# Editing a minibinder against a type III secretion chaperone

A tryptophan on a beta strand offers its broad ring at the binding site of this type III secretion system chaperone from Enterobacterales. The site also holds aliphatic side chains and serine-rich loops.

Target sequence: MLYSETVEKLAEFYPLHPIQSDGHSHSTWFIPENHSLPLTLVWGDEKKDGISAILALGRFPEELDGKIPLELLTINLMMAASGGPKFSYSRSSSMLTLISPLSSSLIEDSNIYAIRDAINALIDKSHQARLHMENEGIKLSENQE

Starting binder, 79 residues: GIRKRRRIYGLLAEIRRLDALSRASSLPKFNFSDVANTIEKYVDDNPDLTSKELSQIIVPLQIYRDMAEVQYREALAAQ

This is the structural model for those sequences.
């Protein structure tokens, strides 16, 4: 089954933008409930390499304590042990993101509920991440840059 | 608004430029021009998008630009 066909089935659970499949690489997104920034799905090959799920959390303030990136990397190490989502950072936009790979084996099972559960786990982790940032006194910005 | 549409088209141009640079120097995994074309068509086909809706499109475009830049930098390092 093509990844585009599997992602179209996810429209049952999420208000995804329509998928257009004219090229070799594809993307769609939606805004999770109680969020203001998108969760983006990105894939290239329709049958291999899986799908990347990328949830934008917000932009770091201009003045950021240097210990915060190290804390995020430490959390990533713990997430590697559990197979959970990982933090990533964009220097050009100062955007903090949370990334979860949806493996080709997960998608090939055609178990749409397992795929939904993986996406929901990413969303749930974003709530924990936002609480962590707030406890550190960090307010992530949702402004475009 | 017109300012956000201009921002979107600027990001699309930047994504296409980075993607083209990646392809001239290496074998990139992902074709970001395909994604840019898809989003451009969506924006062109929906002239009534609100300011909030346009802002929500800008965020994925910023992510694609960053990914395209990383892909280009990796292509350079592999030379």
């Amino acid at each position: 089954m093509l990844y585009s066909e599997t992602v179209e089935k996810l429209a049952e659970f999420y208000p995804l933008h329509p998928i257009q499949s004219d090229g070799h690489s594809h993307s769609t997104w939606f805004i999770p409930e109680n969020h203001s920034l998108p969760l983006t799905l990105v894939w290239g090959d329709e049958k291999k390499d899986g799908i990347s799920a990328i949830l934008a959390l917000g932009r770091f303030p201009e003045e950021l304590d240097g210990k915060i990136p190290l804390e995020l990397l430490t959390i990533n190490l713990m997430m590697a042990a559990s197979g959970g989502p990982k933090f990533s950072y964009s220097r050009s936009s100062s955007m903090l993101t949370l990334i979860s790979p949806l493996s080709s084996s997960l998608i090939e099972d055609s178990n749409i509920y397992a795929i939904r559960d993986a996406i929901n786990a990413l969303i749930d982790k974003s709530h924990q991440a936002r609480l962590h940032m707030e406890n550190e006194g960090i307010k992530l910005s949702e402004n475009q840059e | 608004g017109i300012r956000k549409r201009r921002r979107i088209y600027g990001l699309l141009a930047e994504i296409r430029r980075l993607d083209a640079l990646s392809r001239a120097s290496s074998l990139p995994k992902f074709n970001f021009s395909d994604v840019a074309n898809t989003i451009e068509k969506y924006v062109d086909d929906n002239p009534d998008l609100t300011s909030k809706e346009l802002s929500q499109i800008i965020v994925p475009l910023q992510i694609y630009r960053d990914m395209a830049e990383v892909q280009y930098r990796e292509a350079l390092a592999a030379q």

All structures and outcomes here are computed from models of the interface, not measured. Each mutant is made from the best design so far, called the current lead, and edits always refer to the binder.

Mutant 1. Ile63→Leu alters a helix 3 residue that rests on target Ile54. Predicted affinity goes down. The model cannot place this mutant reliably. Since leucine matches isoleucine in size and hydrophobicity, the fit probably depends on where the side chain branches.

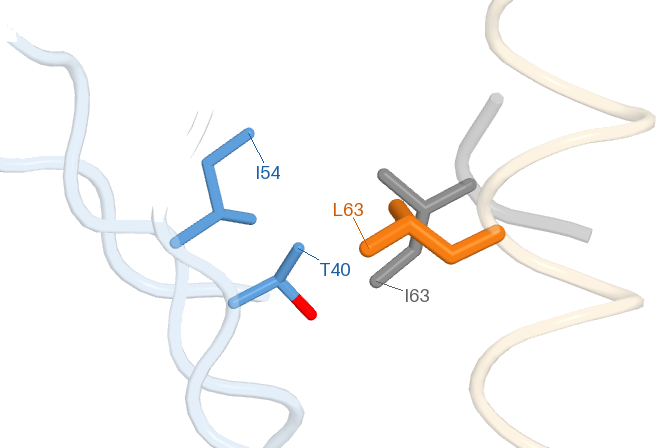
Ile63→Leu beside target Thr40 and Ile54, with the old side chain gray, the new one orange and target residues blue. Here and below, any dashes link polar atoms that lie close in one sampled model; the discussion ignores those that don't recur across predictions.

Mutant 2. Phe30→Ser removes a loop ring lying against target Ser25, Val42, Trp43 and Gly44. The edit should leave predicted binding about the same. Serine hydrogen-bonds to the target Trp43 backbone and binder Met67 reaches target Val42, perhaps offsetting the lost packing. The lead keeps phenylalanine.

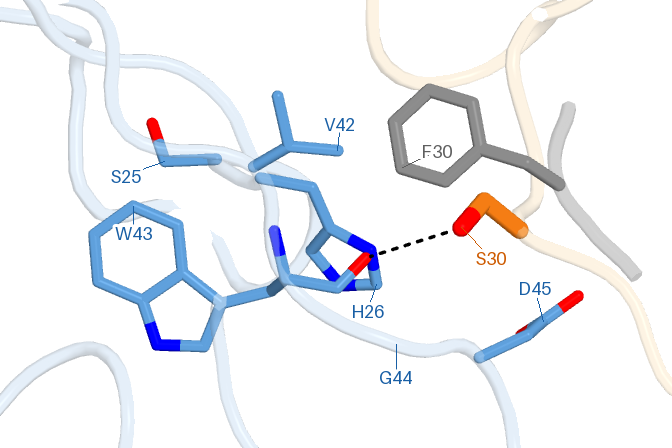
Phe30→Ser near target Ser25, Val42, Trp43 and Gly44.

Mutant 3. Lys29→Leu + Ile58→Val + Tyr64→Ala changes a loop lysine touching target Asp49 and two helix 3 residues. The isoleucine grazes target Gln144, while the tyrosine hydrogen-bonds to target Ser27 and meets Thr40. The modelled interface is far less stable. No dependable pose emerges. Losing the tyrosine is a plausible cause, but the edits cannot be separated.

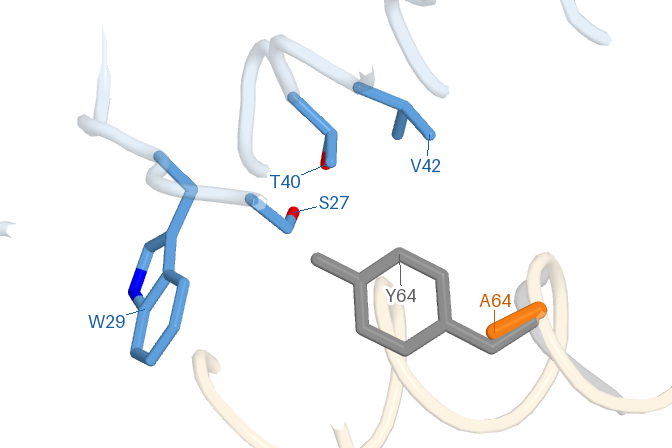
Tyr64→Ala overlaid on the lead's pose, with target Ser27, Trp29 and Thr40.

Mutant 4. Val35→Thr puts a hydroxyl where helix 2 lies against target Ser25, His26 and Ser27. Predicted target engagement is reduced. The binding geometry becomes uncertain. Threonine has nearly valine's shape, so the cost may come from burying a polar group.

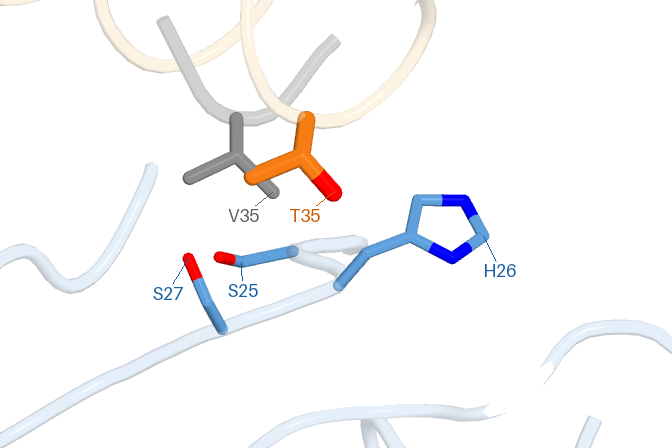
Val35→Thr beside target Ser25, His26 and Ser27.

Mutant 5. Arg65→Phe replaces a helix 3 arginine that only brushes target Ser92. Compared with the current lead, this binder shows a large loss of predicted affinity. It has no reliable placement, and the faint original contact does not explain so large an effect.

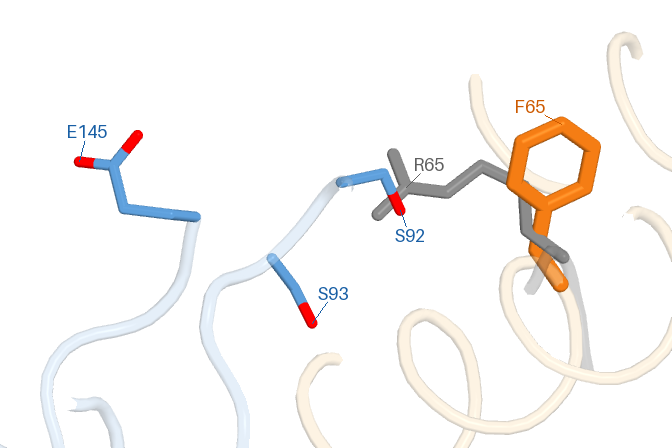
Arg65→Phe overlaid on the lead's pose, near target Ser92 and Ser93.

Mutant 6. Lys41→Arg changes a helix 2 residue just within reach of target Gln20. The computed verdict is roughly neutral for binding. Arginine hydrogen-bonds to the target Gln20 backbone and forms a salt bridge with target Asp22, but these may only repay the cost of displacing water. Lysine stays.

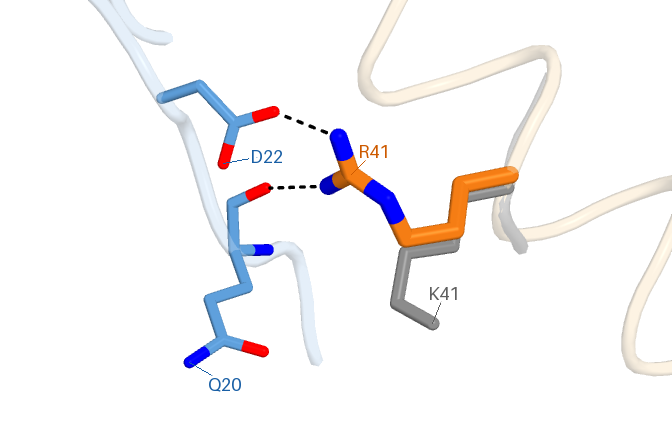
Lys41→Arg with target Gln20 and Asp22.

Mutant 7. Asp34→Met + Thr38→Ser + Ile39→Val reworks helix 2. The aspartate hydrogen-bonds to the target backbone at His24 and Ser25, the threonine touches target Gln20, and the isoleucine meets target Trp29. Predicted affinity goes up, and this becomes the current lead. Methionine lies along target Gln20, Ser21, Asp22 and Ser25, serine keeps the Gln20 contact, and valine leaves Trp29. Binder Asn31 gains a hydrogen bond to target Asp22. Removing a negative charge near that aspartate may help, though no edit is tested alone.

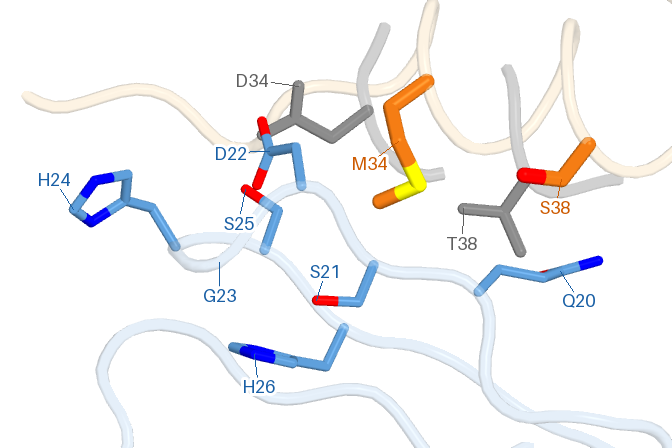
Asp34→Met + Thr38→Ser along the target stretch from Gln20 to His26.

Mutant 8. Ile63→Gly deletes the side chain resting on target Ile54. This is expected to make binding much weaker. No trustworthy pose results. Glycine probably leaves a cavity and loosens helix 3. Together with the leucine result, this suggests that both bulk and shape matter here.

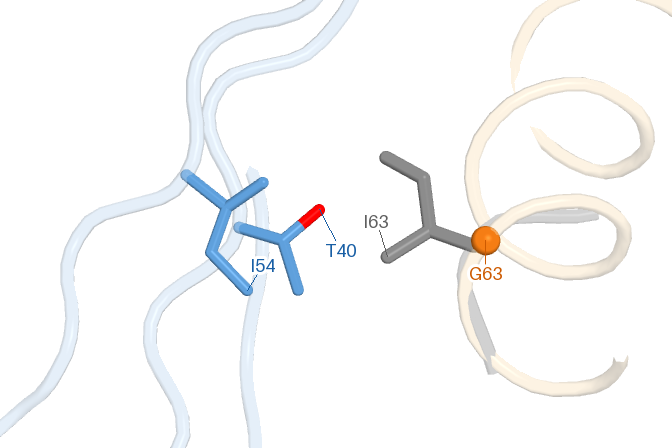
Ile63→Gly overlaid on the lead's pose, with target Thr40 and Ile54.

Mutant 9. Tyr64→Leu replaces a helix 3 tyrosine that now hydrogen-bonds to target Gln20 and Ser27 and covers Ser27 and Thr40. The modelled interface is less stable. Leucine retains only the packing against target Ser27, suggesting that this polar patch suits a ring bearing a hydroxyl.

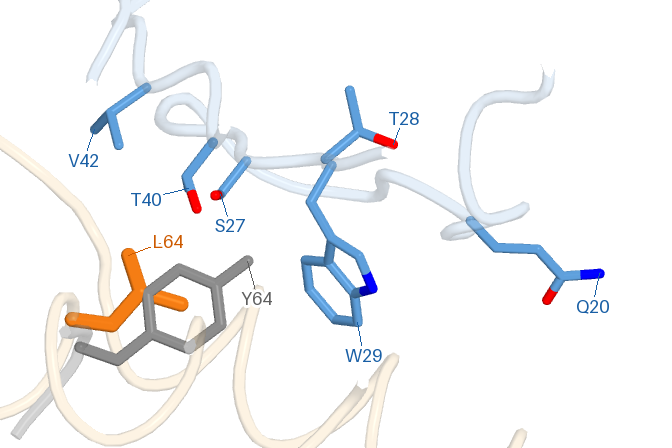
Tyr64→Leu among target Gln20, Ser27 and Thr40.

Mutant 10. Gln62→Glu adds a negative charge where helix 3 touches target Ser93. Predicted target engagement improves, and the edit joins the current lead. Glutamate keeps that contact and forms a salt bridge with target Arg59. Gaining a complementary charge with almost no change in shape is the likely benefit.

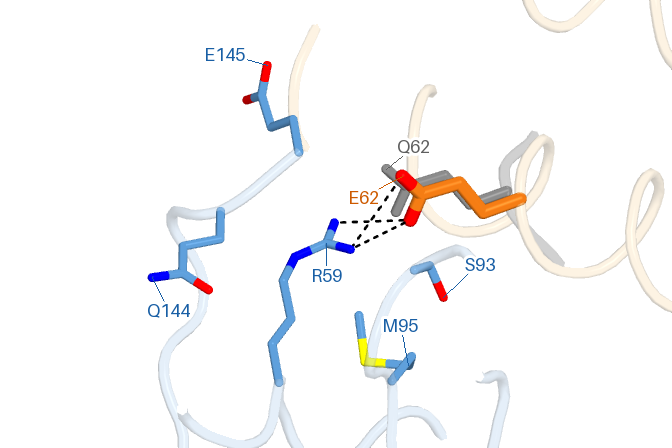
Gln62→Glu near target Arg59, Ser93 and Met95.

Mutant 11. Pro60→Lys replaces a helix 3 proline nestled against target Trp29 and Pro38. Relative to the current lead, the binder loses predicted affinity. Lysine keeps only the tryptophan contact, and binder Tyr64 no longer packs against target Ser27. A long, charged side chain seems ill suited to this nonpolar spot.

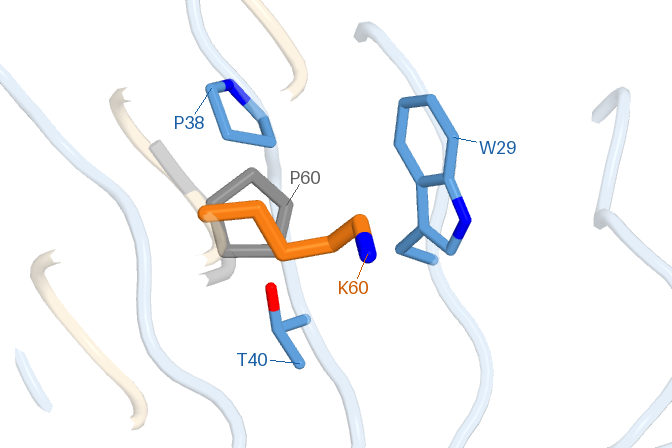
Pro60→Lys beside target Trp29, Pro38 and Thr40.

Mutant 12. Pro60→Gly + Glu62→Leu + Val70→Tyr changes three helix 3 residues: the proline on target Trp29 and Pro38, the glutamate paired with target Arg59, and a valine with no lasting contact. The combination is computed to be strongly destabilizing for binding. Its pose is unresolved. Lost packing and lost charge could both contribute, while the tyrosine's role is unknown.

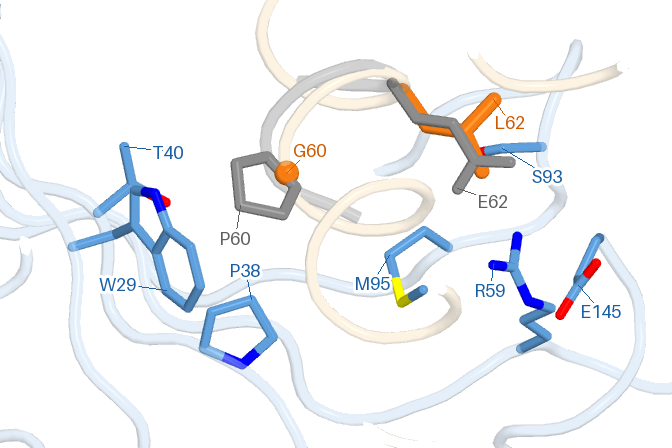
Pro60→Gly + Glu62→Leu overlaid on the lead's pose, with target Trp29, Pro38 and Arg59.

Mutant 13. Tyr42→Asn + Val59→Thr + Arg65→Gly alters a helix 2 tyrosine skimming target His17, a helix 3 valine against target Pro38 and Met95, and the arginine now hydrogen-bonded to target Ser92. Predicted affinity drops sharply. The model finds no convincing placement. A hydroxyl on a nonpolar patch, a lost hydrogen bond and a more flexible helix are all possible causes.

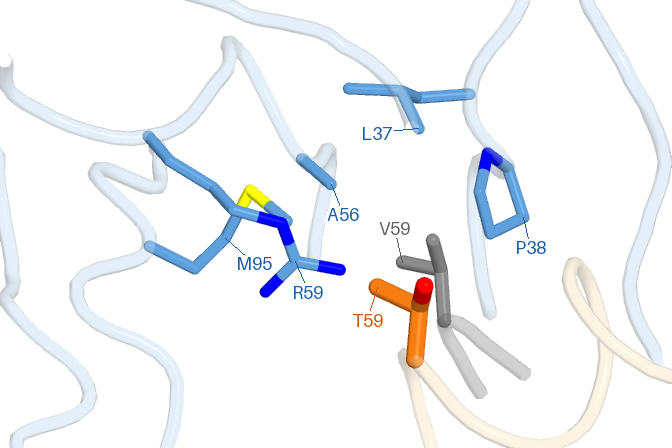
Val59→Thr near target Leu37, Pro38 and Met95.

Mutant 14. Phe30→Tyr + Ser55→Ala + Glu62→Ser edits the loop ring on target Ser25, His26 and Val42, a helix 3 serine without a steady partner, and the glutamate paired with target Arg59. Together they are expected to weaken binding. The binder shifts: tyrosine hydrogen-bonds to target Ser52, alanine touches target Gln144, and the new serine's backbone bonds to target Ser92. These gains apparently fail to replace the salt bridge and the contacts of binder Met34 with target Gln20 and Ser21.

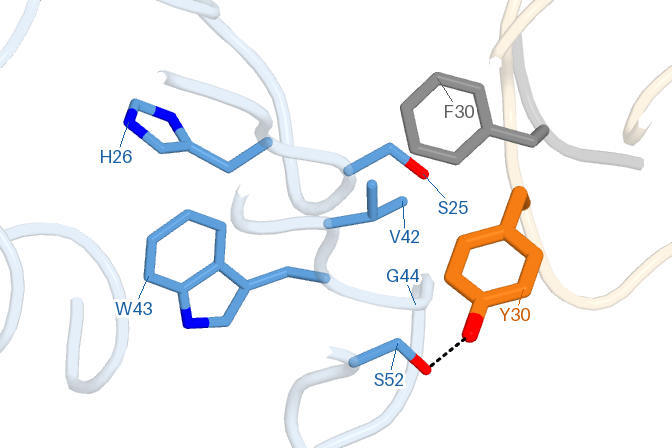
Phe30→Tyr among target Val42, Trp43, Gly44 and Ser52.

Mutant 15. Pro60→Val exchanges the proline on target Trp29 and Pro38 for a branched side chain. The modelled interface is more stable, making this the current lead. Valine keeps both contacts, and binder Gln56 gains a hydrogen bond to the target Ser36 backbone. Unlike lysine, valine is compact and nonpolar, and unlike proline, it has a backbone NH that may let helix 3 settle better.

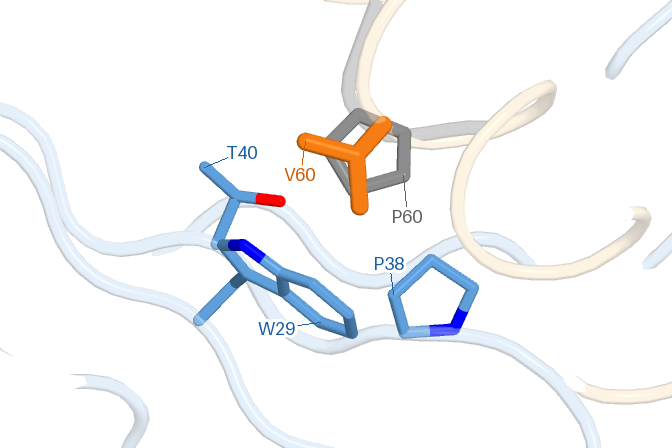
Pro60→Val beside target Trp29, Pro38 and Thr40.

Mutant 16. Val35→Tyr enlarges a helix 2 residue that now touches target Gln20. Predicted target engagement falls below the current lead's. Tyrosine reaches target Ser25, His26, Ser27 and Val42 and hydrogen-bonds to the Trp43 backbone. However, binder Phe30 leaves target Ser25 and His26, and binder Met34 leaves target Gln20, so the ring appears to win its contacts by displacing its neighbors.

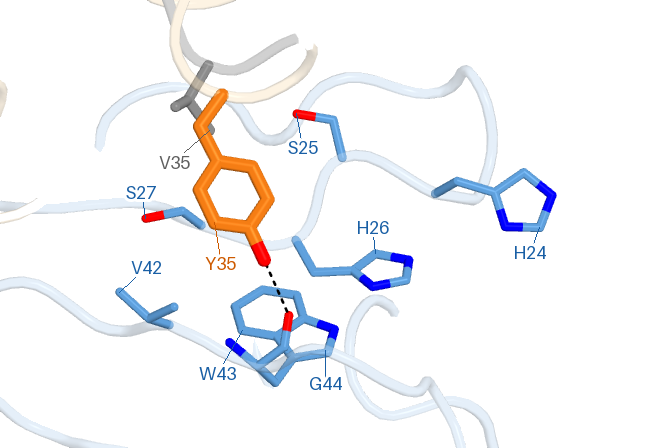
Val35→Tyr among target Ser25, His26, Ser27, Val42 and Trp43.

The best design overall is mutant 15, which carries Asp34→Met + Thr38→Ser + Ile39→Val + Pro60→Val + Gln62→Glu. It is predicted to bind far better than the starting binder, and its interface is modelled with confidence.

Final sequence: GIRKRRRIYGLLAEIRRLDALSRASSLPKFNFSMVANSVEKYVDDNPDLTSKELSQIIVVLEIYRDMAEVQYREALAAQ

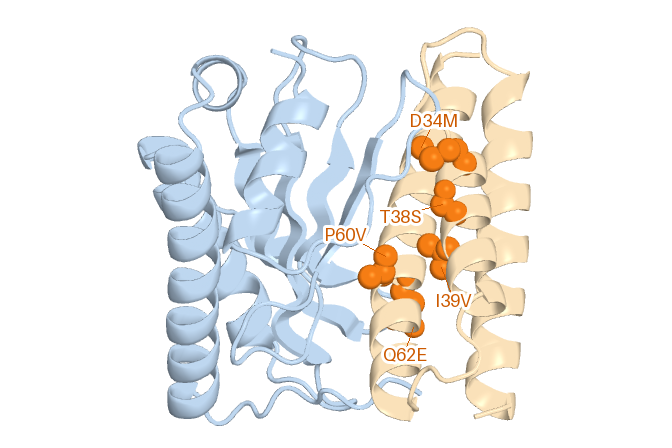
The final complex, with the target pale blue, the binder pale orange and side chains that differ from the start as orange spheres.

Against this target, the predictions favor an interface carried largely by binder helix 3. They prefer compact, nonpolar Val60 on target Trp29 and Pro38, acidic Glu62 opposite target Arg59, beta-branched Ile63 on target Ile54, and Tyr64 hydrogen-bonding to target Gln20 and Ser27. They also favor keeping Arg65 near target Ser92 and, less certainly, Val59 on target Pro38 and Met95.

On binder helix 2, the predictions favor small, nonpolar Val35, with Met34, Ser38 and Val39 supported only as a set. Binder position 30 tolerates serine and position 41 arginine, at least in the starting design. The changes to avoid, on these predictions, are stripping side chains from the helix 3 contact face, putting polar groups at its nonpolar contacts or at position 35, and adding bulk that gains contacts at its neighbors' expense.